Target, a ribosomal protein bS18 alanine N-acetyltransferase from Desulfuromonas sp.: MEGPIPVTEIRRLSVQDIATIANIEQLTNPSPWTVAQFRAELENPASRFDLLIADGRIAAFICAWIVADEMQIQDVATAPAEQRRGYAAQLLDHALLNARNEGVAKVFLEVRKGNFPARQLYLKFGFSITGVRPRYYSDNEDALLMLLDFDQ

Starting design, a minibinder of 69 residues: MSEEEEERNQEKLQKLLEIAKVFAKVLPPKDANKSIKRVIRAIQNGSIEPDEEILNEILRLLRKAKRRQ

Predicted starting complex, target first:
């Protein structure tokens, strides 16, 4: 229990980070976003794109859009070597806190039906399953639709 | 639909238009971009109402266009 605890920081995406987050995306997403798509998020006024930095390394990221009083979580990824350290949970907690402070009432996401770790994470944060999109992903996996309603 | 819901939907539509403009130059020009433009034009022409279901469909198309292949 005495191992060094990494110094962690959460900060906004900048252009210098794009190559690294694209590599993380390539390693973790079966249908990865392109570098151009990540770069476009810098110009997207709806975007809330945060990185978790652990001991100076980009360990994880979260991309969400805020549109009116709703947030849509677009992507959450943790570098393979950095997984199972609670970084996705830290990023999600930070994003939801900021969403509340910006007046967001509801948060939506889509998650692969077979992604049990992500589903468990979202359930712990108070998301509930509201529907299924059959054969939503390119490999025909279903998506679960999940909602967190802050007014509950 | 209440006036508050209608105002929220109009704000949501404007933000979705901004997102669509940002991604138009980096997404494939095919199917999803055509569908988004068609739906937006139909709203602007008054052919369909921008209710919550329609706005959620625009958002879905934008997400799907980002995923492509």
């Amino acid at each position: 229990m005495e191992g060094p605890i990494p110094v962690t920081e959460i900060r906004r995406l900048s252009v210098q980070d794009i190559a690294t987050i694209a590599n993380i995306e390539q390693l973790t997403n079966p249908s990865p976003w392109t570098v151009a798509q990540f770069r476009a998020e810098l110009e997207n006024p709806a975007s809330r794109f945060d990185l978790l930095i652990a001991d100076g390394r980009i360990a994880a990221f979260i991309c969400a859009w805020i549109v009116a009083d709703e947030m849509q979580i677009q992507d959450v990824a943790t570098a393979p070597a950095e997984q199972r350290r609670g970084y996705a949970a830290q990023l999600l907690d930070h994003a939801l806190l900021n969403a509340r402070n910006e007046g967001v009432a509801k948060v939506f996401l889509e998650v692969r039906k077979g992604n049990f770790p992500a589903r468990q994470l979202y359930l712990k944060f108070g998301f509930s399953i509201t529907g299924v999109r059959p054969r939503y992903y390119s490999d025909n996996e279903d998506a679960l639709l999940m909602l967190l309603d802050f007014d509950q | 639909m209440s006036e508050e819901e209608e105002e929220r939907n109009q704000e949501k539509l404007q933000k979705l238009l901004e997102i669509a403009k940002v991604f138009a130059k980096v997404l494939p020009p095919k199917d999803a971009n055509k569908s988004i433009k068609r739906v937006i034009r139909a709203i602007q022409n008054g052919s369909i109402e921008p209710d919550e279901e329609i706005l959620n469909e625009i958002l879905r198309l934008l997400r799907k266009a980002k995923r492509r292949q």

The site on the target centred on two hydrophobic strand residues, W65 and V67. Around them lay a helix and loop running from A36 to A46, the acidic pair D69 and E70, and a region containing E110, R133 and Y136. The binder set helix 1 against the target's A40, W65, V67 and acidic pair, and helix 3 against its W33, W65, E110 and Y136. All structures and binding outcomes here were computed, and none was measured in an experiment. Each variant was built from and compared with the best design so far, called the template.

The first variant changed A to F at position 65 of the binder, and it ranked worse. This helix 3 alanine had only grazed the target's Q37. The variant could not be placed reliably on the target, so no contacts explained the cost of the larger side chain.

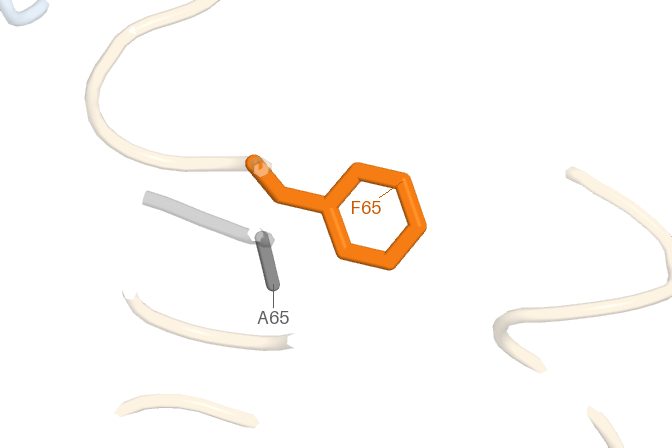
A to F at binder position 65, with no target residue near enough to draw; close-ups show old side chains in gray, new ones in orange and target residues in blue. These views use one predicted model apiece and draw its polar contacts as dashes; the text counts only contacts that most of the models share.

With L to M at position 62, predicted affinity fell sharply. The leucine had rested against the target's W65, and the methionine variant had no dependable binding mode. Both residues are hydrophobic, so shape may have mattered: branched leucine perhaps fitted the indole ring better than a longer, more flexible chain.

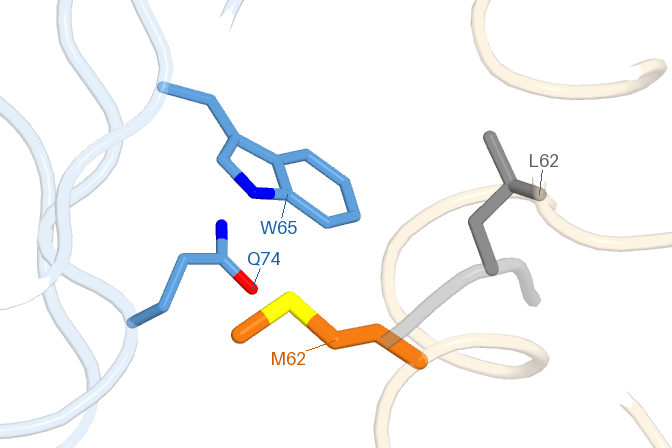
L to M at position 62, overlaid on the template's pose, beside target W65 and Q74.

The next variant paired S to T at position 2 with K to M at position 66, and it ranked better. Position 2 made no lasting target contact in either form. Binder K66 had lain against the target's W33 and W65, with a salt bridge to E41 and a backbone hydrogen bond to Q37, whereas methionine simply packed against Q37. Elsewhere, binder R63 reached target W65, while binder R67 lost its salt bridge to target E110. Binder K15 gained a hydrogen bond to the backbone of target I66 but also approached target R48. An uncharged chain may have suited the aromatic surroundings of position 66, although neither mutation was tested alone. Both entered the template.

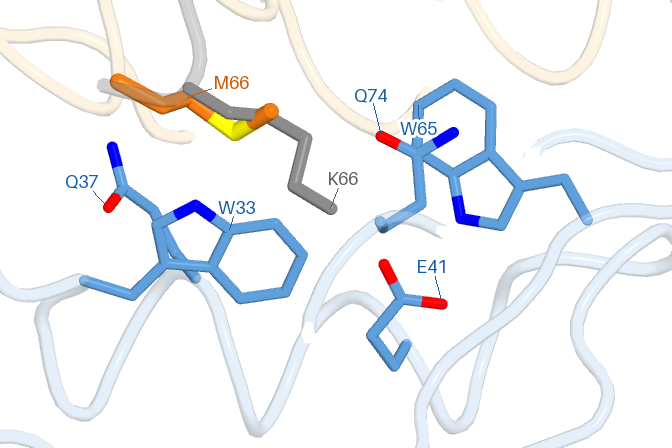
K to M at position 66, with target W33, Q37, E41, W65 and Q74.

Combining F to I at position 23 with M to H at position 66 lowered predicted affinity greatly. Binder F23 had spanned the target's A40, E41, N44 and W65, and binder M66 had met target Q37. The new complex was too uncertain to interpret. Packing may have suffered on either helix or on both.

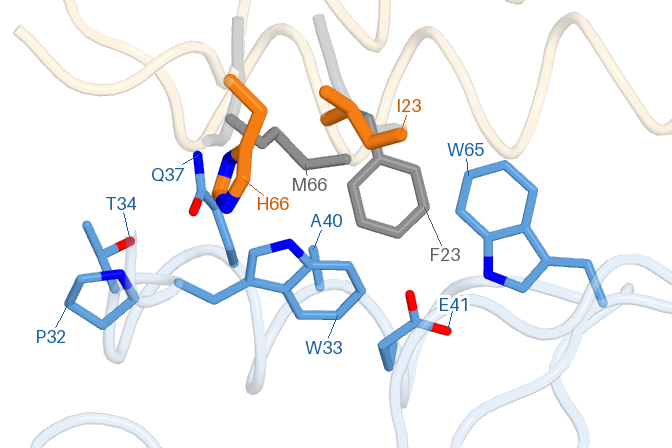
F to I at position 23 and M to H at position 66, overlaid on the template's pose, near target W33, Q37, A40, E41 and W65.

A variant carrying F to Q at position 23, L to Y at position 27 and R to Y at position 68 ranked far worse. In the template, binder L27 had no consistent partner and binder R68 leaned on target S138. No trustworthy arrangement emerged for the variant. Putting a polar amide where a phenyl ring had met target W65 was a plausible cost, but the two tyrosines could also have contributed.

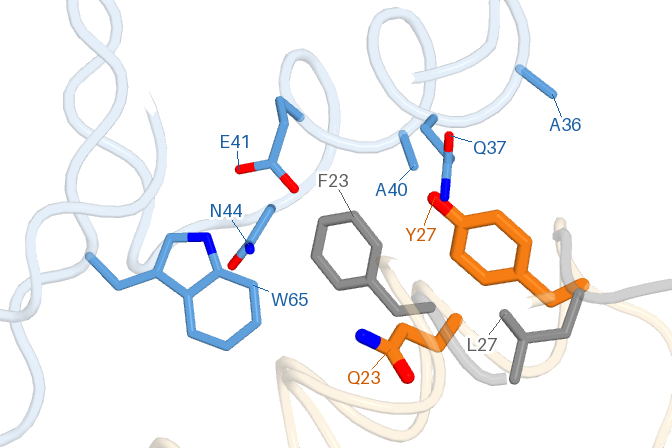
F to Q at position 23 and L to Y at position 27, with target A36, Q37, A40, E41, N44 and W65.

Next came K to N at position 12, R to L at position 60 and M to T at position 66, and predicted affinity dropped steeply. Binder K12 had used both parts of a lysine, its hydrocarbon stem against target V67 and its charge against target E70. Asparagine is short and neutral, and threonine at position 66 favors a helix less than methionine does. Such costs may have outweighed any relief from removing binder R60 beside the like-charged target R133, though the variant gave no reliable structure to check.

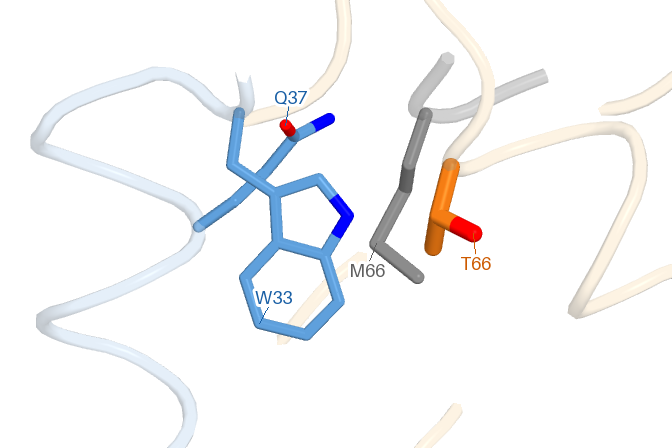
M to T at position 66, overlaid on the template's pose, with target W33 and Q37.

On its own, R to T at position 67 ranked worse. In this template the arginine formed salt bridges with the target's E25 and D75, hydrogen-bonded to the backbones of S31 and Q74, and lay against W33. Threonine made only a backbone hydrogen bond to target S31, and binder K15 also lost its contacts. The short side chain probably could not reach across this acidic and aromatic region.

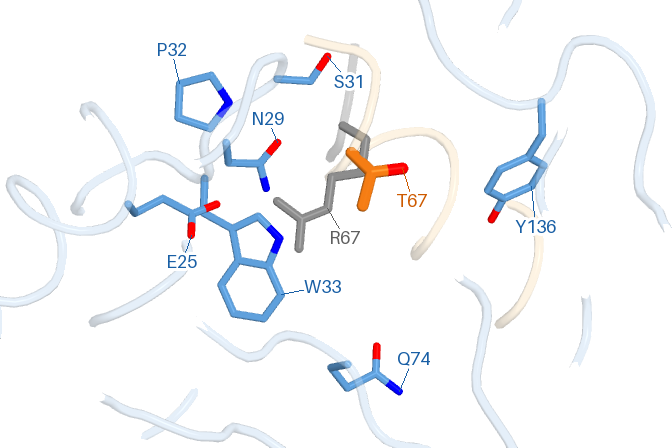
R to T at position 67, with target residues including E25, S31, W33 and Q74.

When the mutation was K to T at position 15, predicted affinity rose sharply. The lysine had touched the target's A46 and hydrogen-bonded to the backbone of I66, but its positive charge sat near target R48. Threonine packed against target V67 instead. Binder R8 regained salt bridges with target D69 and E70, and binder L27 returned to target Q37, although binder K12, R63 and K64 each lost some packing. Removing the repulsion likely let helix 1 settle more favorably, even at the price of a hydrogen bond. This variant became the template.

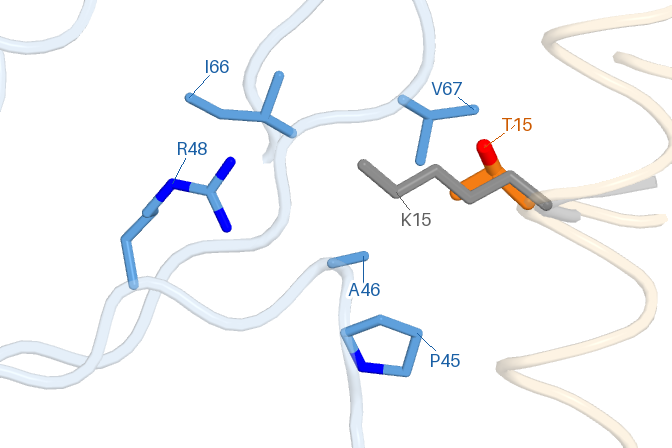
K to T at position 15, with target P45, A46, R48, I66 and V67.

Changing R to H at position 67 left the ranking about the same. In the new template, the arginine paired with the target's E110 and lay against Y136 and Y137, of which histidine kept only Y137. The salt bridge therefore seemed to add little, perhaps because exposed charges are already well solvated by water. The template kept its arginine.

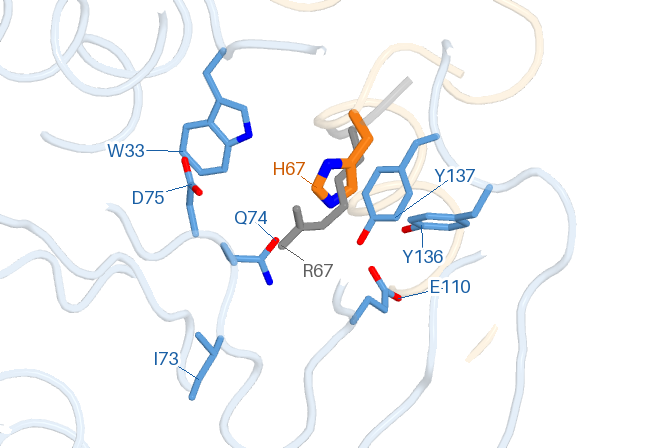
R to H at position 67, with target residues including W33, E110, Y136 and Y137.

Together, R to N at position 8, K to Y at position 12 and F to L at position 23 ranked far worse. Binder R8 and K12 had supplied the salt bridges to the target's acidic pair, while binder F23 covered target W65 and the neighboring helix. The variant had no well-defined placement. Losing both positive charges was a possible cause, but it was not separated from the loss of the ring.

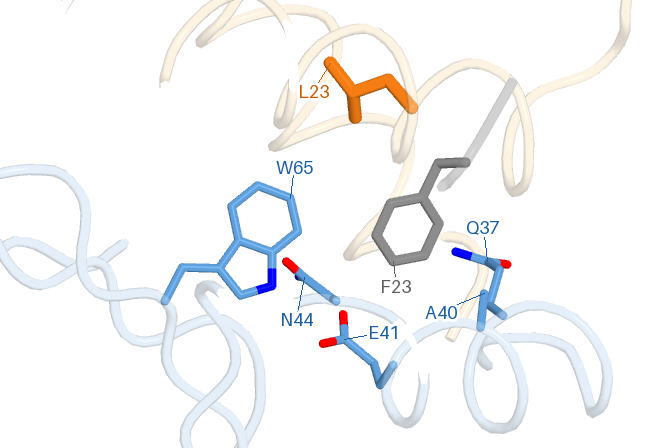
F to L at position 23, overlaid on the template's pose, with target Q37, A40, E41, N44 and W65.

With V to A at position 22 and F to L at position 23, predicted affinity was essentially unchanged, and the template stayed as it was. Alanine kept the target's E43 and N44 but gave up A40. Leucine kept target W65 alone among the ring's partners. Smaller nonpolar residues were thus tolerated here, which suggested that the preceding variant had suffered mainly at positions 8 and 12.

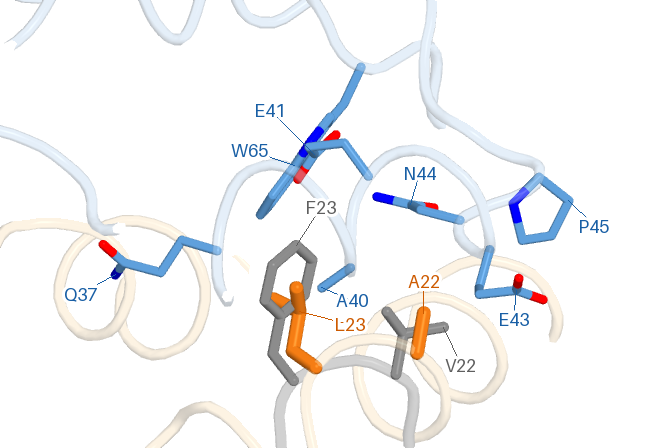
V to A at position 22 and F to L at position 23, near target A40, E43, N44 and W65.

A variant with E to T at position 18, R to H at position 67 and R to D at position 68 ranked better. Threonine sat against target P45 as glutamate had, histidine only brushed the target's S31, W33 and Y136, and position 68 had no stable partner before or after. New hydrogen bonds appeared nearby, from binder R63 to the backbone of target I73 and from binder K64 to the backbone of target Y136. Helix 3 may have seated better with less positive charge at its end. Since the histidine alone had made no clear difference, the gain probably involved at least one of the other mutations. All three were carried forward.

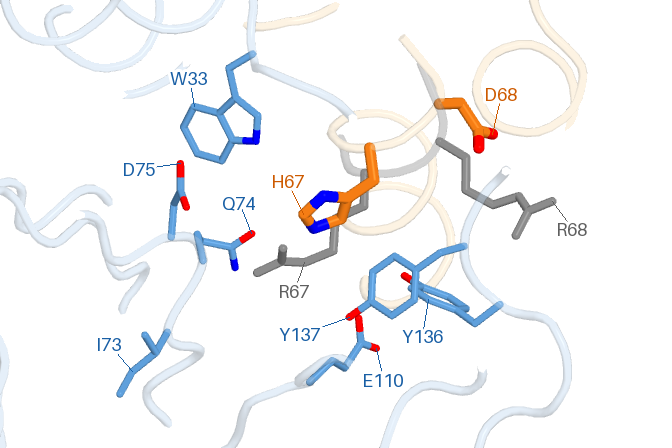
R to H at position 67 and R to D at position 68, with target residues including W33, I73, E110 and Y136.

Predicted affinity fell a long way with L to N at position 16. Leucine had packed against target V67, which asparagine scarcely reached. Binder R8 lost its salt bridges to target D69 and E70, and binder R63 came near the positive target R133. A polar amide is a poor partner for valine, and the weakened packing may have unsettled helix 1.

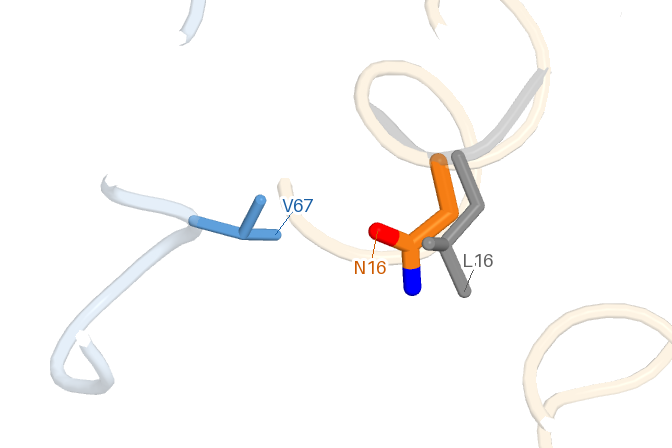
L to N at position 16, with target V67.

The combination of E to L at position 11, V to N at position 22 and F to L at position 23 ranked far worse. Position 11 still met target A68. Binder N22, however, made only glancing contact with the target's A40, E43 and N44, as did binder L23 with target W65. Leucine had been tolerated beside alanine in an earlier template, so suspicion fell on its polar neighbor, without clearing position 11.

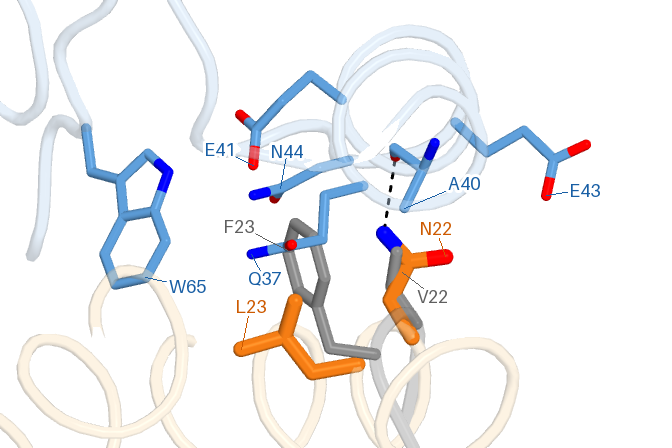
V to N at position 22 and F to L at position 23, with target Q37, A40, E41, E43, N44 and W65.

Mutating I to H at position 19 brought a large fall in predicted affinity. The isoleucine had fitted against the target's A46 and W65, and no convincing complex was obtained without it. A flat, polar imidazole probably matched this hydrophobic spot in neither shape nor chemistry.

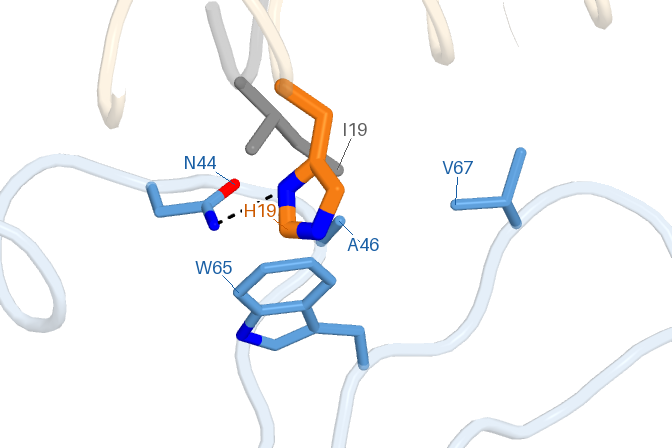
I to H at position 19, with target N44, A46, W65 and V67.

With R to P at position 8, L to T at position 27 and L to W at position 59, the design ranked far worse. Proline, which tends to disrupt helices, lost the salt bridges to target D69 and E70, and threonine hardly met target Q37. Tryptophan kept the target's W65 and Q72 and added V67, but binder M66 lost its packing against target W65 and its backbone hydrogen bond to target Q37. Any of the three mutations could have contributed, including the one that added a contact.

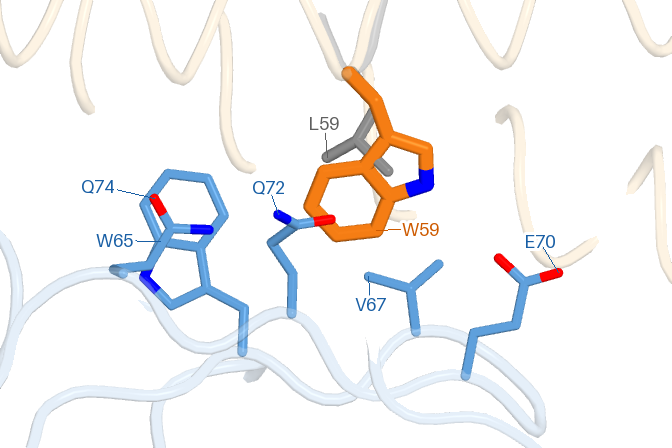
L to W at position 59, with target W65, V67, E70, Q72 and Q74.

The best design overall ranked far better than the start. It carried S to T at position 2, K to T at position 15, E to T at position 18, K to M at position 66, R to H at position 67 and R to D at position 68.

Final design: MTEEEEERNQEKLQTLLTIAKVFAKVLPPKDANKSIKRVIRAIQNGSIEPDEEILNEILRLLRKAMHDQ

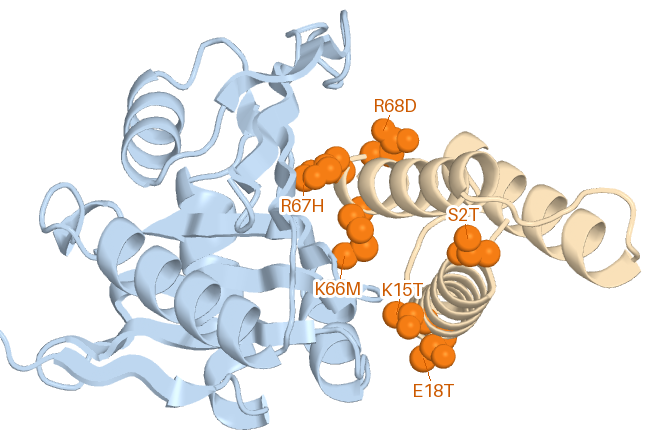
The final complex, with the target in pale blue, the binder in pale orange and side chains that differ from the start as orange spheres.

The predictions favored a binder that covered the target's W65 and V67 with branched hydrophobic side chains, most clearly at binder L16, I19 and L62, where even methionine at position 62 was costly. Binder L59 and M66 extended this surface, though neither was tested alone. Positions 22 and 23 accepted smaller nonpolar residues, while variants with a polar amide at either ranked far worse.

Around that core, the predictions favored positive residues at binder positions 8 and 12, facing the target's acidic pair, and a small, neutral threonine at position 15. Binder R63 and K64 supplied hydrogen bonds to the target backbone, and position 67 accepted arginine or histidine but did less well with threonine. The things to avoid were polar residues in the hydrophobic core, a bulky ring at binder position 65 and a positive charge beside the target's R48.